# Mutating a minibinder against a DUF192 protein

The target was a DUF192 domain-containing protein from Bdellovibrionales, possibly a single domain of it: MAQLKNLTKNQIITAKVIEARTFWERSKGLLGRDGIDRDTSMWIHQCPSIHTFFMRFTIDAVFVDHQLKVTSIKDKIPPGRITVPTFGSSSVFEMAAGLAREMNIQVGDQLHVGD

The starting design was a 93-residue minibinder: SLSDEELAWVVEAGKASLKALREVGAEIKEAVKGRSEEDRRRQFGDLREHFFEFLEQLEMYIEEAKNNPKSRAQLKEIKKNAKELMKEVFANQ

Folding the sequences together gives this model.
């Protein structure tokens, strides 16, 4: 199972990464739930902005460039919201609300998905 | 099948989502000023995709509301307003 790691801080952010290539895949993974597991993140490819339409819980979103360097962090996004794209962002990791701050994820951090 | 309470929540979530689309549409118009045509096209393309995703979710919930005429009508009104907003936001794009 692939993990989300912060190489800059030598940390594992989440033990499990679920990949989504379409909005339907992301929706199936998140909608209808009361939360996201704190050891799981969802990696949405080619996704420079997100929305929380019809979600039942708050999330954190960590945007990255093509090399998985953090470009923007939107913490505690409530349901029924949409982000304005940050220029330079290529994809996003969605995770449990508060986790990005807890793990001290910062713009410029180098992330990695792997074992 | 969703309960009447769940459908009422869905209607309110749809209203909030429509408001967010309106607000971000205005913000993107400002954010692309002075940016390249590629940046503008990318940002409006992303926003357009979010509109399509919202409409798809509304269709799903309209079907879920087939046994609740009030919620179904409210969701159809939200869908109509979203399509009208889409025309406004993407005019001249």
């Amino acid at each position: 199972m692939a993990q989300l790691k912060n190489l800059t801080k030598n940390q594992i952010i989440t033990a499990k990464v679920i990949e989504a290539r379409t909005f339907w895949e992301r929706s199936k993974g998140l909608l209808g739930r009361d939360g996201i597991d704190r050891d799981t993140s969802m990696w949405i490819h080619q996704c420079p902005s997100i929305h929380t339409f019809f979600m039942r819980f708050t999330i954190d979103a960590v945007f990255v460039d093509h090399q998985l360097k953090v470009t923007s962090i939107k913490d505690k996004i409530p349901p029924g919201r949409i982000t304005v794209p940050t220029f330079g962002s290529s994809s996003v990791f969605e995770m449990a609300a508060g986790l990005a701050r807890e793990m001290n994820i910062q713009v410029g951090d180098q992330l990695h998905v792997g074992d | 099948s969703l309960s009447d309470e769940e459908l009422a929540w869905v209607v309110e979530a749809g209203k909030a989502s429509l408001k967010a689309l309106r607000e971000v549409g205005a913000e993107i118009k400002e954010a692309v000023k002075g940016r390249s045509e590629e940046d503008r096209r990318r940002q409006f393309g992303d926003l357009r995709e979010h509109f399509f995703e919202f409409l798809e979710q509304l269709e799903m919930y309209i079907e879920e509301a087939k046994n609740n005429p009030k919620s179904r009508a409210q969701l159809k009104e939200i869908k109509k307003n979203a399509k009208e907003l889409m025309k406004e936001v993407f005019a001249n794009q």

The site consisted mostly of target loops. Target F53 and F54 formed an aromatic patch, met by binder residues including W9, L21, F54, L58 and Y61. Target S49 and H51 offered hydrogen bonds to binder H50 and E53, while target I82, V84, P85 and F87 extended the nonpolar surface.

All structures and outcomes here were computed, and none was confirmed by experiment. A script chose the mutations, applying each set to the current lead, the best design so far. Residues belong to the binder unless marked as the target's.

## W9F

W9F left predicted binding about unchanged, and the starting design remained the lead. In helix 1, tryptophan had rested against target F54, M55 and R56. The smaller phenylalanine kept only the last of these, while A20 and L21 gained contact with target I82, possibly compensating.

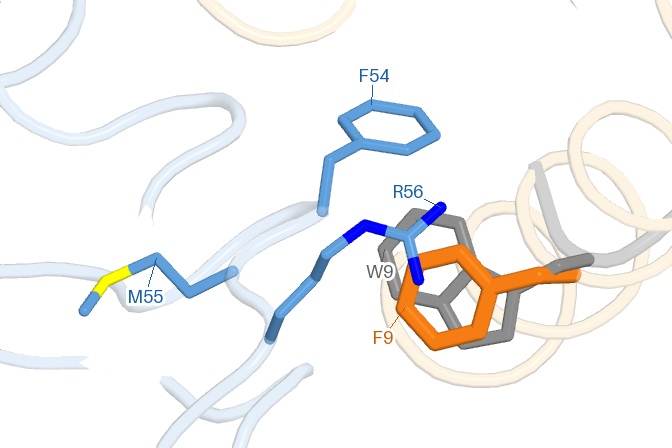
W9F beside target F54, M55 and R56, with the old side chain gray, the new one orange and target residues blue. Throughout, dashed lines are the polar contacts of just the one model drawn; a bond that most other predictions lack is treated as absent in the text.

## S17R

S17R produced a large predicted loss. The small helix 1 serine had sat against target F53, and the mutant could not be placed reliably. Arginine was probably too long for that space, and its charge poorly accommodated.

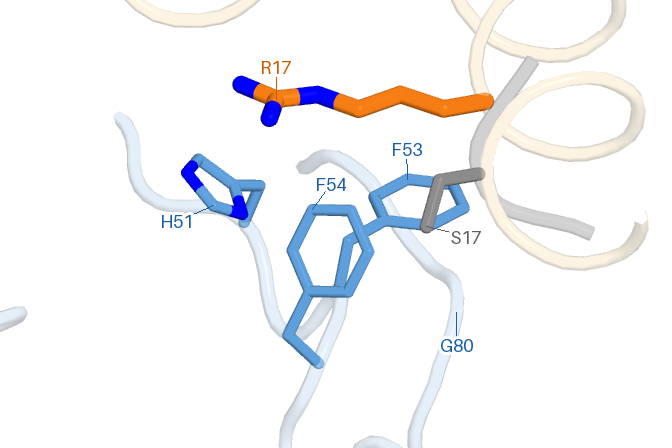
S17R with target H51, F53, F54 and G80.

## W9I, R35Q and L58M

Together, W9I, R35Q and L58M were strongly disfavored by the calculation. W9 and L58 had met target F54 from different helices, while loop residue R35 lay against target F87. No dependable binding mode emerged, and the loss could not be assigned to one mutation.

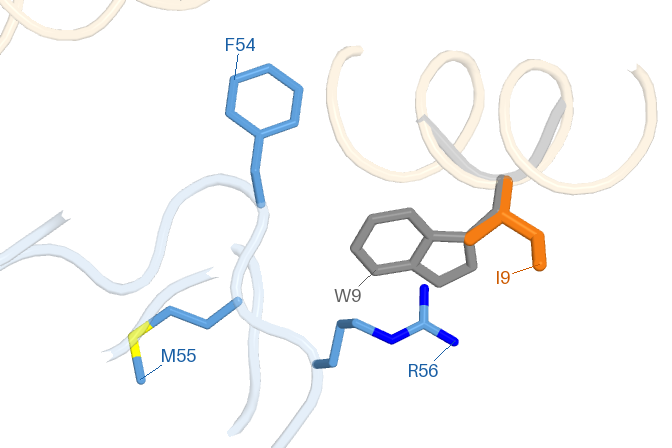
W9I overlaid on the earlier pose, with target F54, M55 and R56.

## R35V

With R35V, the modelled interaction got weaker. Arginine's long side chain had reached from the loop to target F87, whereas valine found no lasting partner, presumably for lack of reach. V24 also lost its contact with target V84.

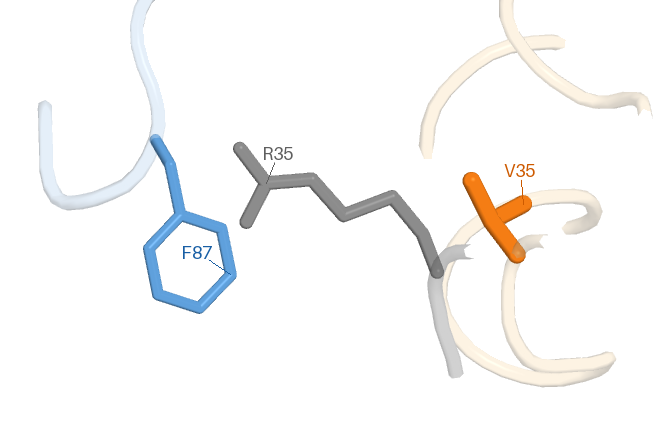
R35V with target F87.

## W9V

W9V reduced predicted binding. Valine held none of tryptophan's contacts with target F54, M55 and R56, although Q57 picked up target W24. Since phenylalanine had been tolerated, this position seemed to prefer a broad aromatic side chain.

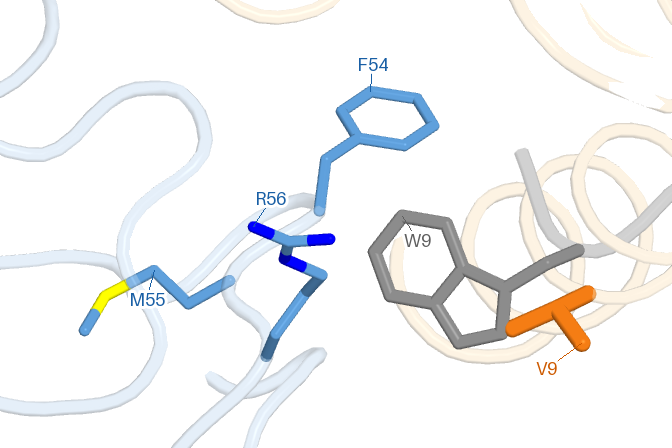
W9V with target F54, M55 and R56.

## L58W

L58W made the modelled interaction much weaker. Leucine in helix 2 had nestled against target F54, but tryptophan left the binder's placement uncertain. Its bulky rings may have crowded the patch or disturbed packing between the binder's helices.

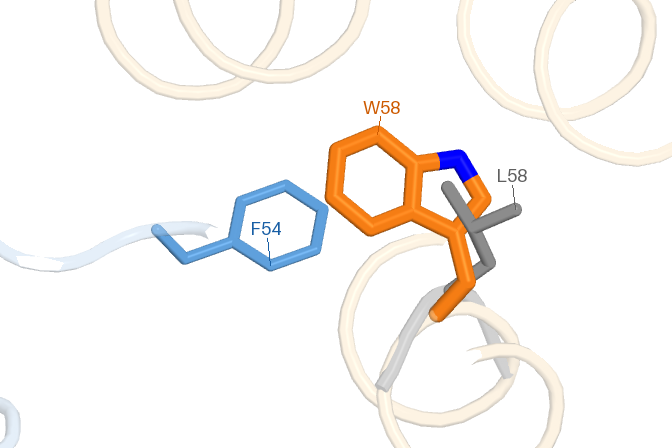
L58W overlaid on the earlier pose, with target F54.

## L21M, V24R and H50Y

Combining L21M, V24R and H50Y gave a predicted loss. M21 added target I82, and Y50 hydrogen-bonded to both the side chain and backbone of target S49 while trading target I50 for F53. However, R24 and E27 both lost target V84. Putting a charge beside that nonpolar stretch may have outweighed the additions, though no mutation was tested alone.

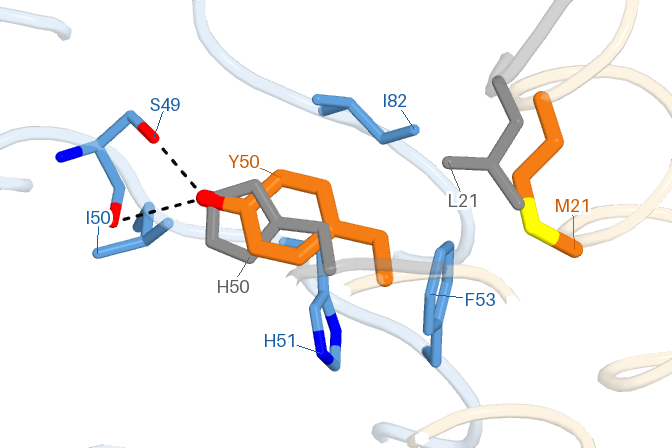
H50Y and L21M with target S49, I50, H51, F53 and I82.

## M60N

Predicted binding fell sharply with M60N. This helix 2 methionine had no persistent target contact, so the contacts did not explain why the complex became uncertain. Asparagine is a poor helix former and may have unsettled the binder itself.

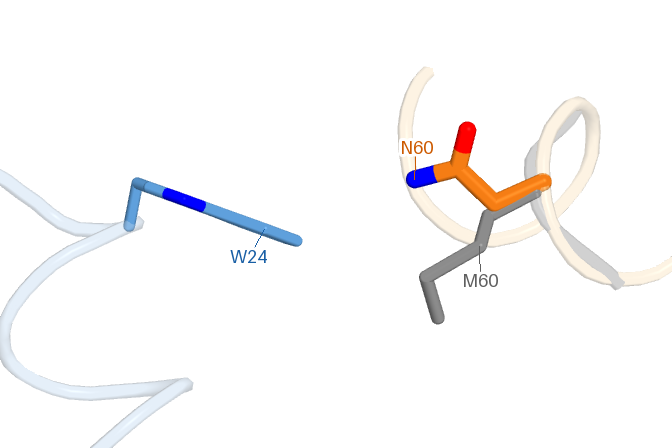
M60N overlaid on the earlier pose, with target W24.

## H50I, E53G and Q57N

The mutant carrying H50I, E53G and Q57N showed a large predicted loss and had no trustworthy pose. It removed the helix 2 side chains that hydrogen-bonded to target S49 and H51, and shortened another beside target F54. Lost polar pairing or glycine's flexibility could have contributed.

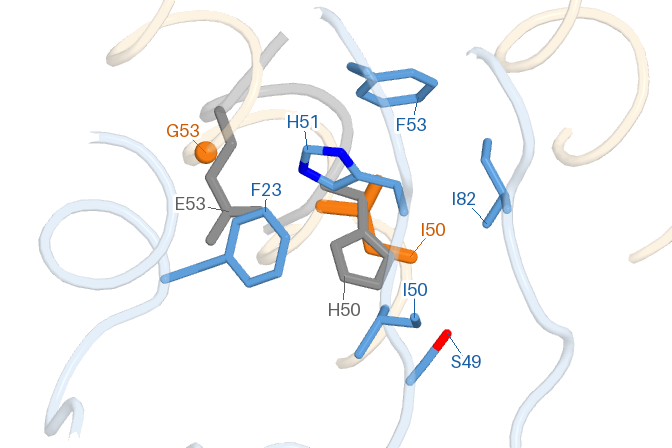
H50I and E53G with target F23, S49, I50, H51, F53 and I82.

## L47K

The calculation strongly disfavored L47K. Leucine in helix 2 had only grazed target I82, yet lysine left no convincing complex. The leucine may have supported the binder's hydrophobic core, where a charge would be costly.

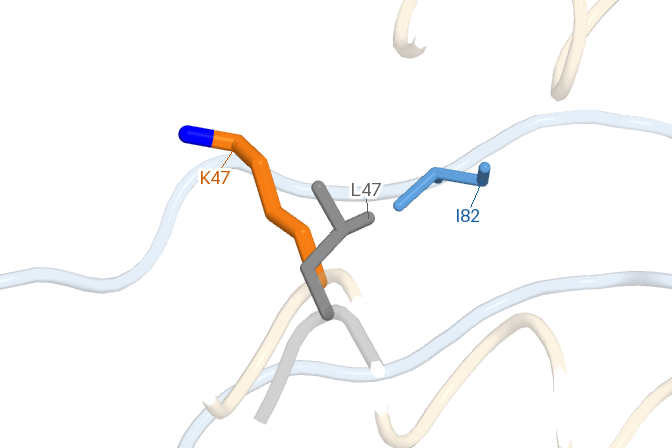
L47K with target I82.

## E53D

E53D improved predicted binding and became the current lead. Glutamate in helix 2 had touched target F23 and hydrogen-bonded to target H51. Aspartate kept that bond, added another to target S27 and lay against target W24. H50 also gained a bond to the backbone of target S49, suggesting that the same charge on a shorter side chain fitted this polar region better.

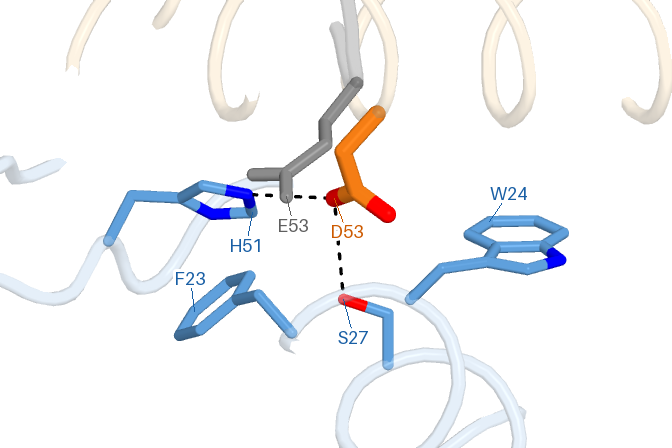
E53D with target F23, W24, S27 and H51.

## Q57G

On the E53D lead, Q57G weakened the modelled interaction. Glutamine had leaned on target W24 and F54, while glycine barely reached the latter. D46 also lost a hydrogen bond to target S49. Removing the side chain probably cost packing and may have loosened helix 2.

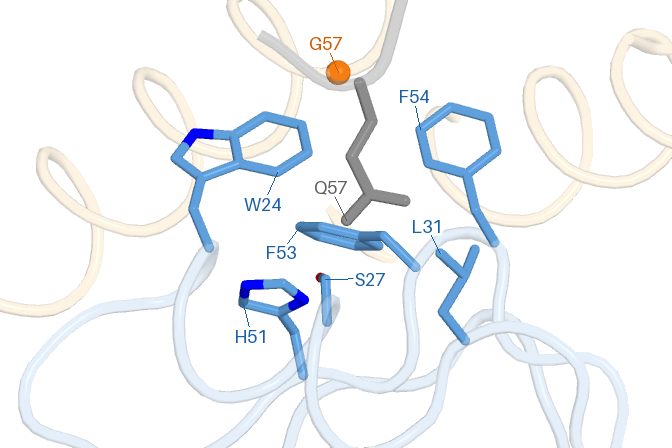
Q57G with target W24, S27, L31, H51, F53 and F54.

## A13Q

A13Q brought a predicted gain and joined E53D in the current lead. Like alanine, glutamine met target F54 from helix 1, perhaps covering more of the ring. A20 regained contact with target R81, but some hydrogen bonds to target S49 disappeared, so the contacts offered no clear explanation.

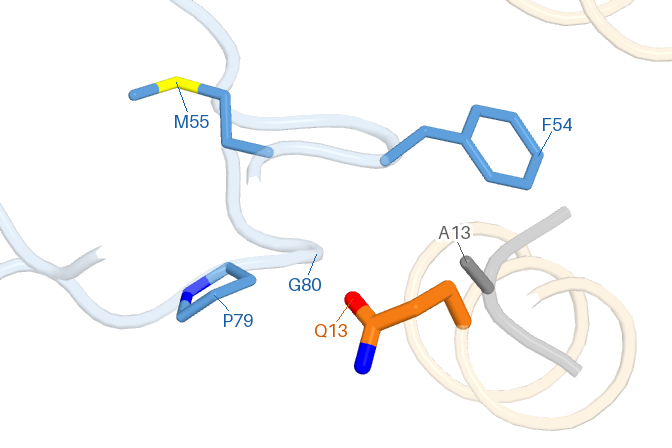
A13Q with target F54, M55, P79 and G80.

## S17A, D46L and F54D

With S17A, D46L and F54D, predicted binding was greatly reduced and no reliable arrangement emerged. S17 had touched target F53, D46 target P48, and the binder's F54 both target F53 and F54. Placing an acid against those rings was a plausible cause, though it was not isolated.

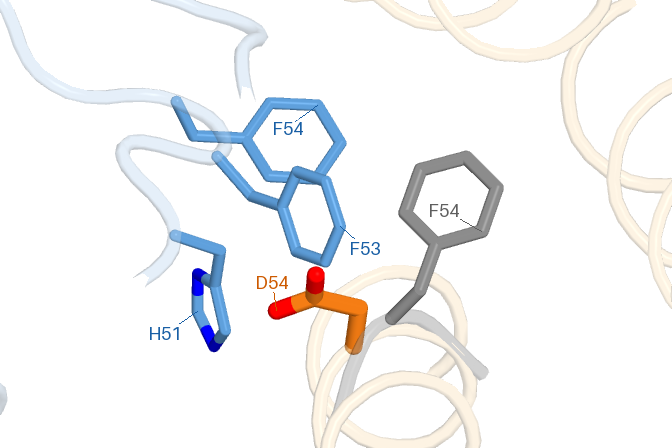
Binder F54D overlaid on the earlier pose, with target H51, F53 and F54.

## Q57G revisited

Applied to the lead carrying A13Q and E53D, Q57G was again disfavored by the calculation. Packing against target F54 dwindled to a faint touch with no other contact changes, supporting the idea that glutamine's side chain itself mattered.

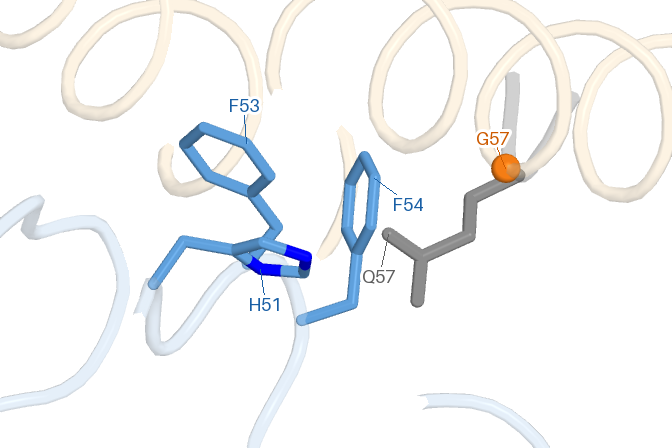
Q57G with target H51, F53 and F54.

## A20S

A20S made little difference to predicted binding and was not kept. The helix 1 serine stayed against target R81 and replaced alanine's packing on target I82 with a hydrogen bond to its backbone. That bond may only have repaid the cost of taking a hydroxyl out of water.

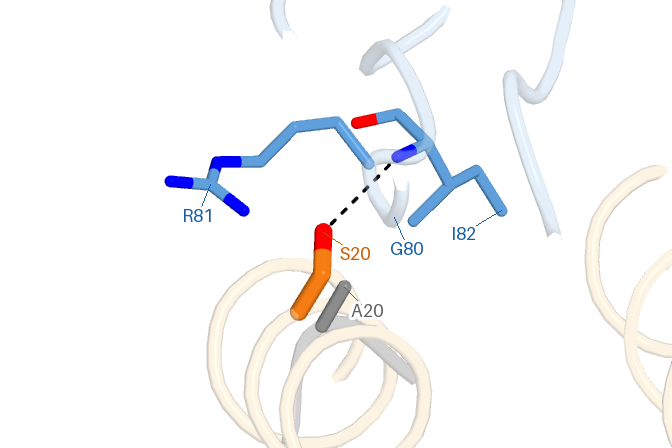
A20S with target G80, R81 and I82.

## Q43K

Q43K led to a predicted loss. Lysine in helix 2 preserved the hydrogen bond to the backbone of target P85 and the contact with target F87, but no longer packed against the proline. A neutral amide apparently suited this nonpolar corner better.

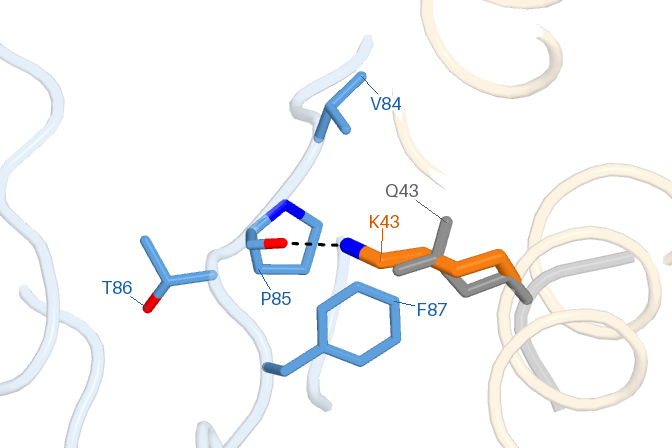
Q43K with target V84, P85, T86 and F87.

## S17G, E27Q and D46Y

Together, S17G, E27Q and D46Y strengthened the modelled interaction, and all were carried forward. G17 only brushed target F53 and G80, while Q27 kept target V84. Y46 retained target P48 and added target P85, and Q57 gained a hydrogen bond to the backbone of target F53. Aromatic rings pack well on prolines, which made tyrosine an appealing explanation, but the gain belonged to the set.

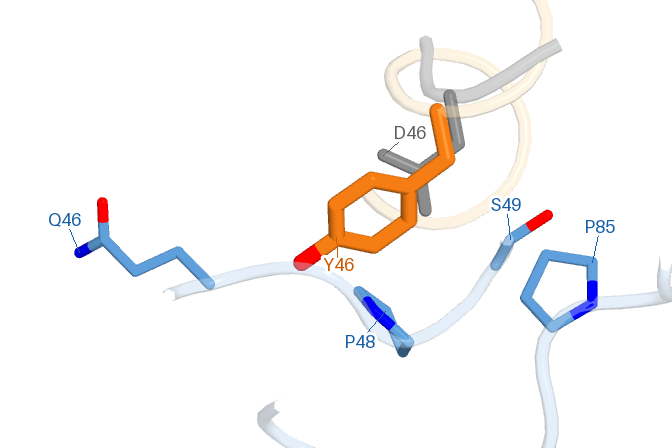
D46Y with target Q46, P48, S49 and P85.

## The resulting design

The best design carried A13Q, S17G, E27Q, D46Y and E53D, with a confidently modelled interface and a large predicted gain over the start.

Its sequence was: SLSDEELAWVVEQGKAGLKALREVGAQIKEAVKGRSEEDRRRQFGYLREHFFDFLEQLEMYIEEAKNNPKSRAQLKEIKKNAKELMKEVFANQ

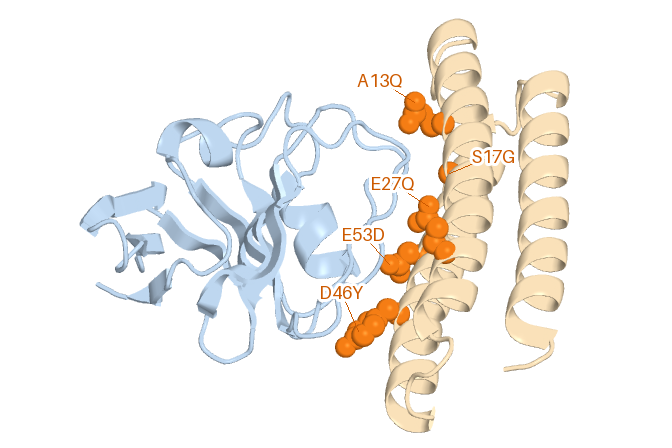
The final complex, with the target pale blue, the binder pale orange and mutated side chains as orange spheres.

## What this target wants

The predictions favored aromatic and hydrophobic cover for target F53 and F54: a ring at binder position 9, along with V10, L21, F54, L58 and Y61, and glutamines at 13 and 57. At target S49 and H51, they favored hydrogen bonds from H50 and a short acid at 53. Around target P48, P85 and F87, the preferred design offered a long R35, a neutral Q43 and Y46, which arrived together with G17 and Q27.

The calculations argued against arginine at 17, tryptophan at 58, lysine at 43 or 47, and cutting back to valine at 9 or 35 or glycine at 57. They also favored keeping the nonpolar L47 and M60, even though these made little or no contact with the target.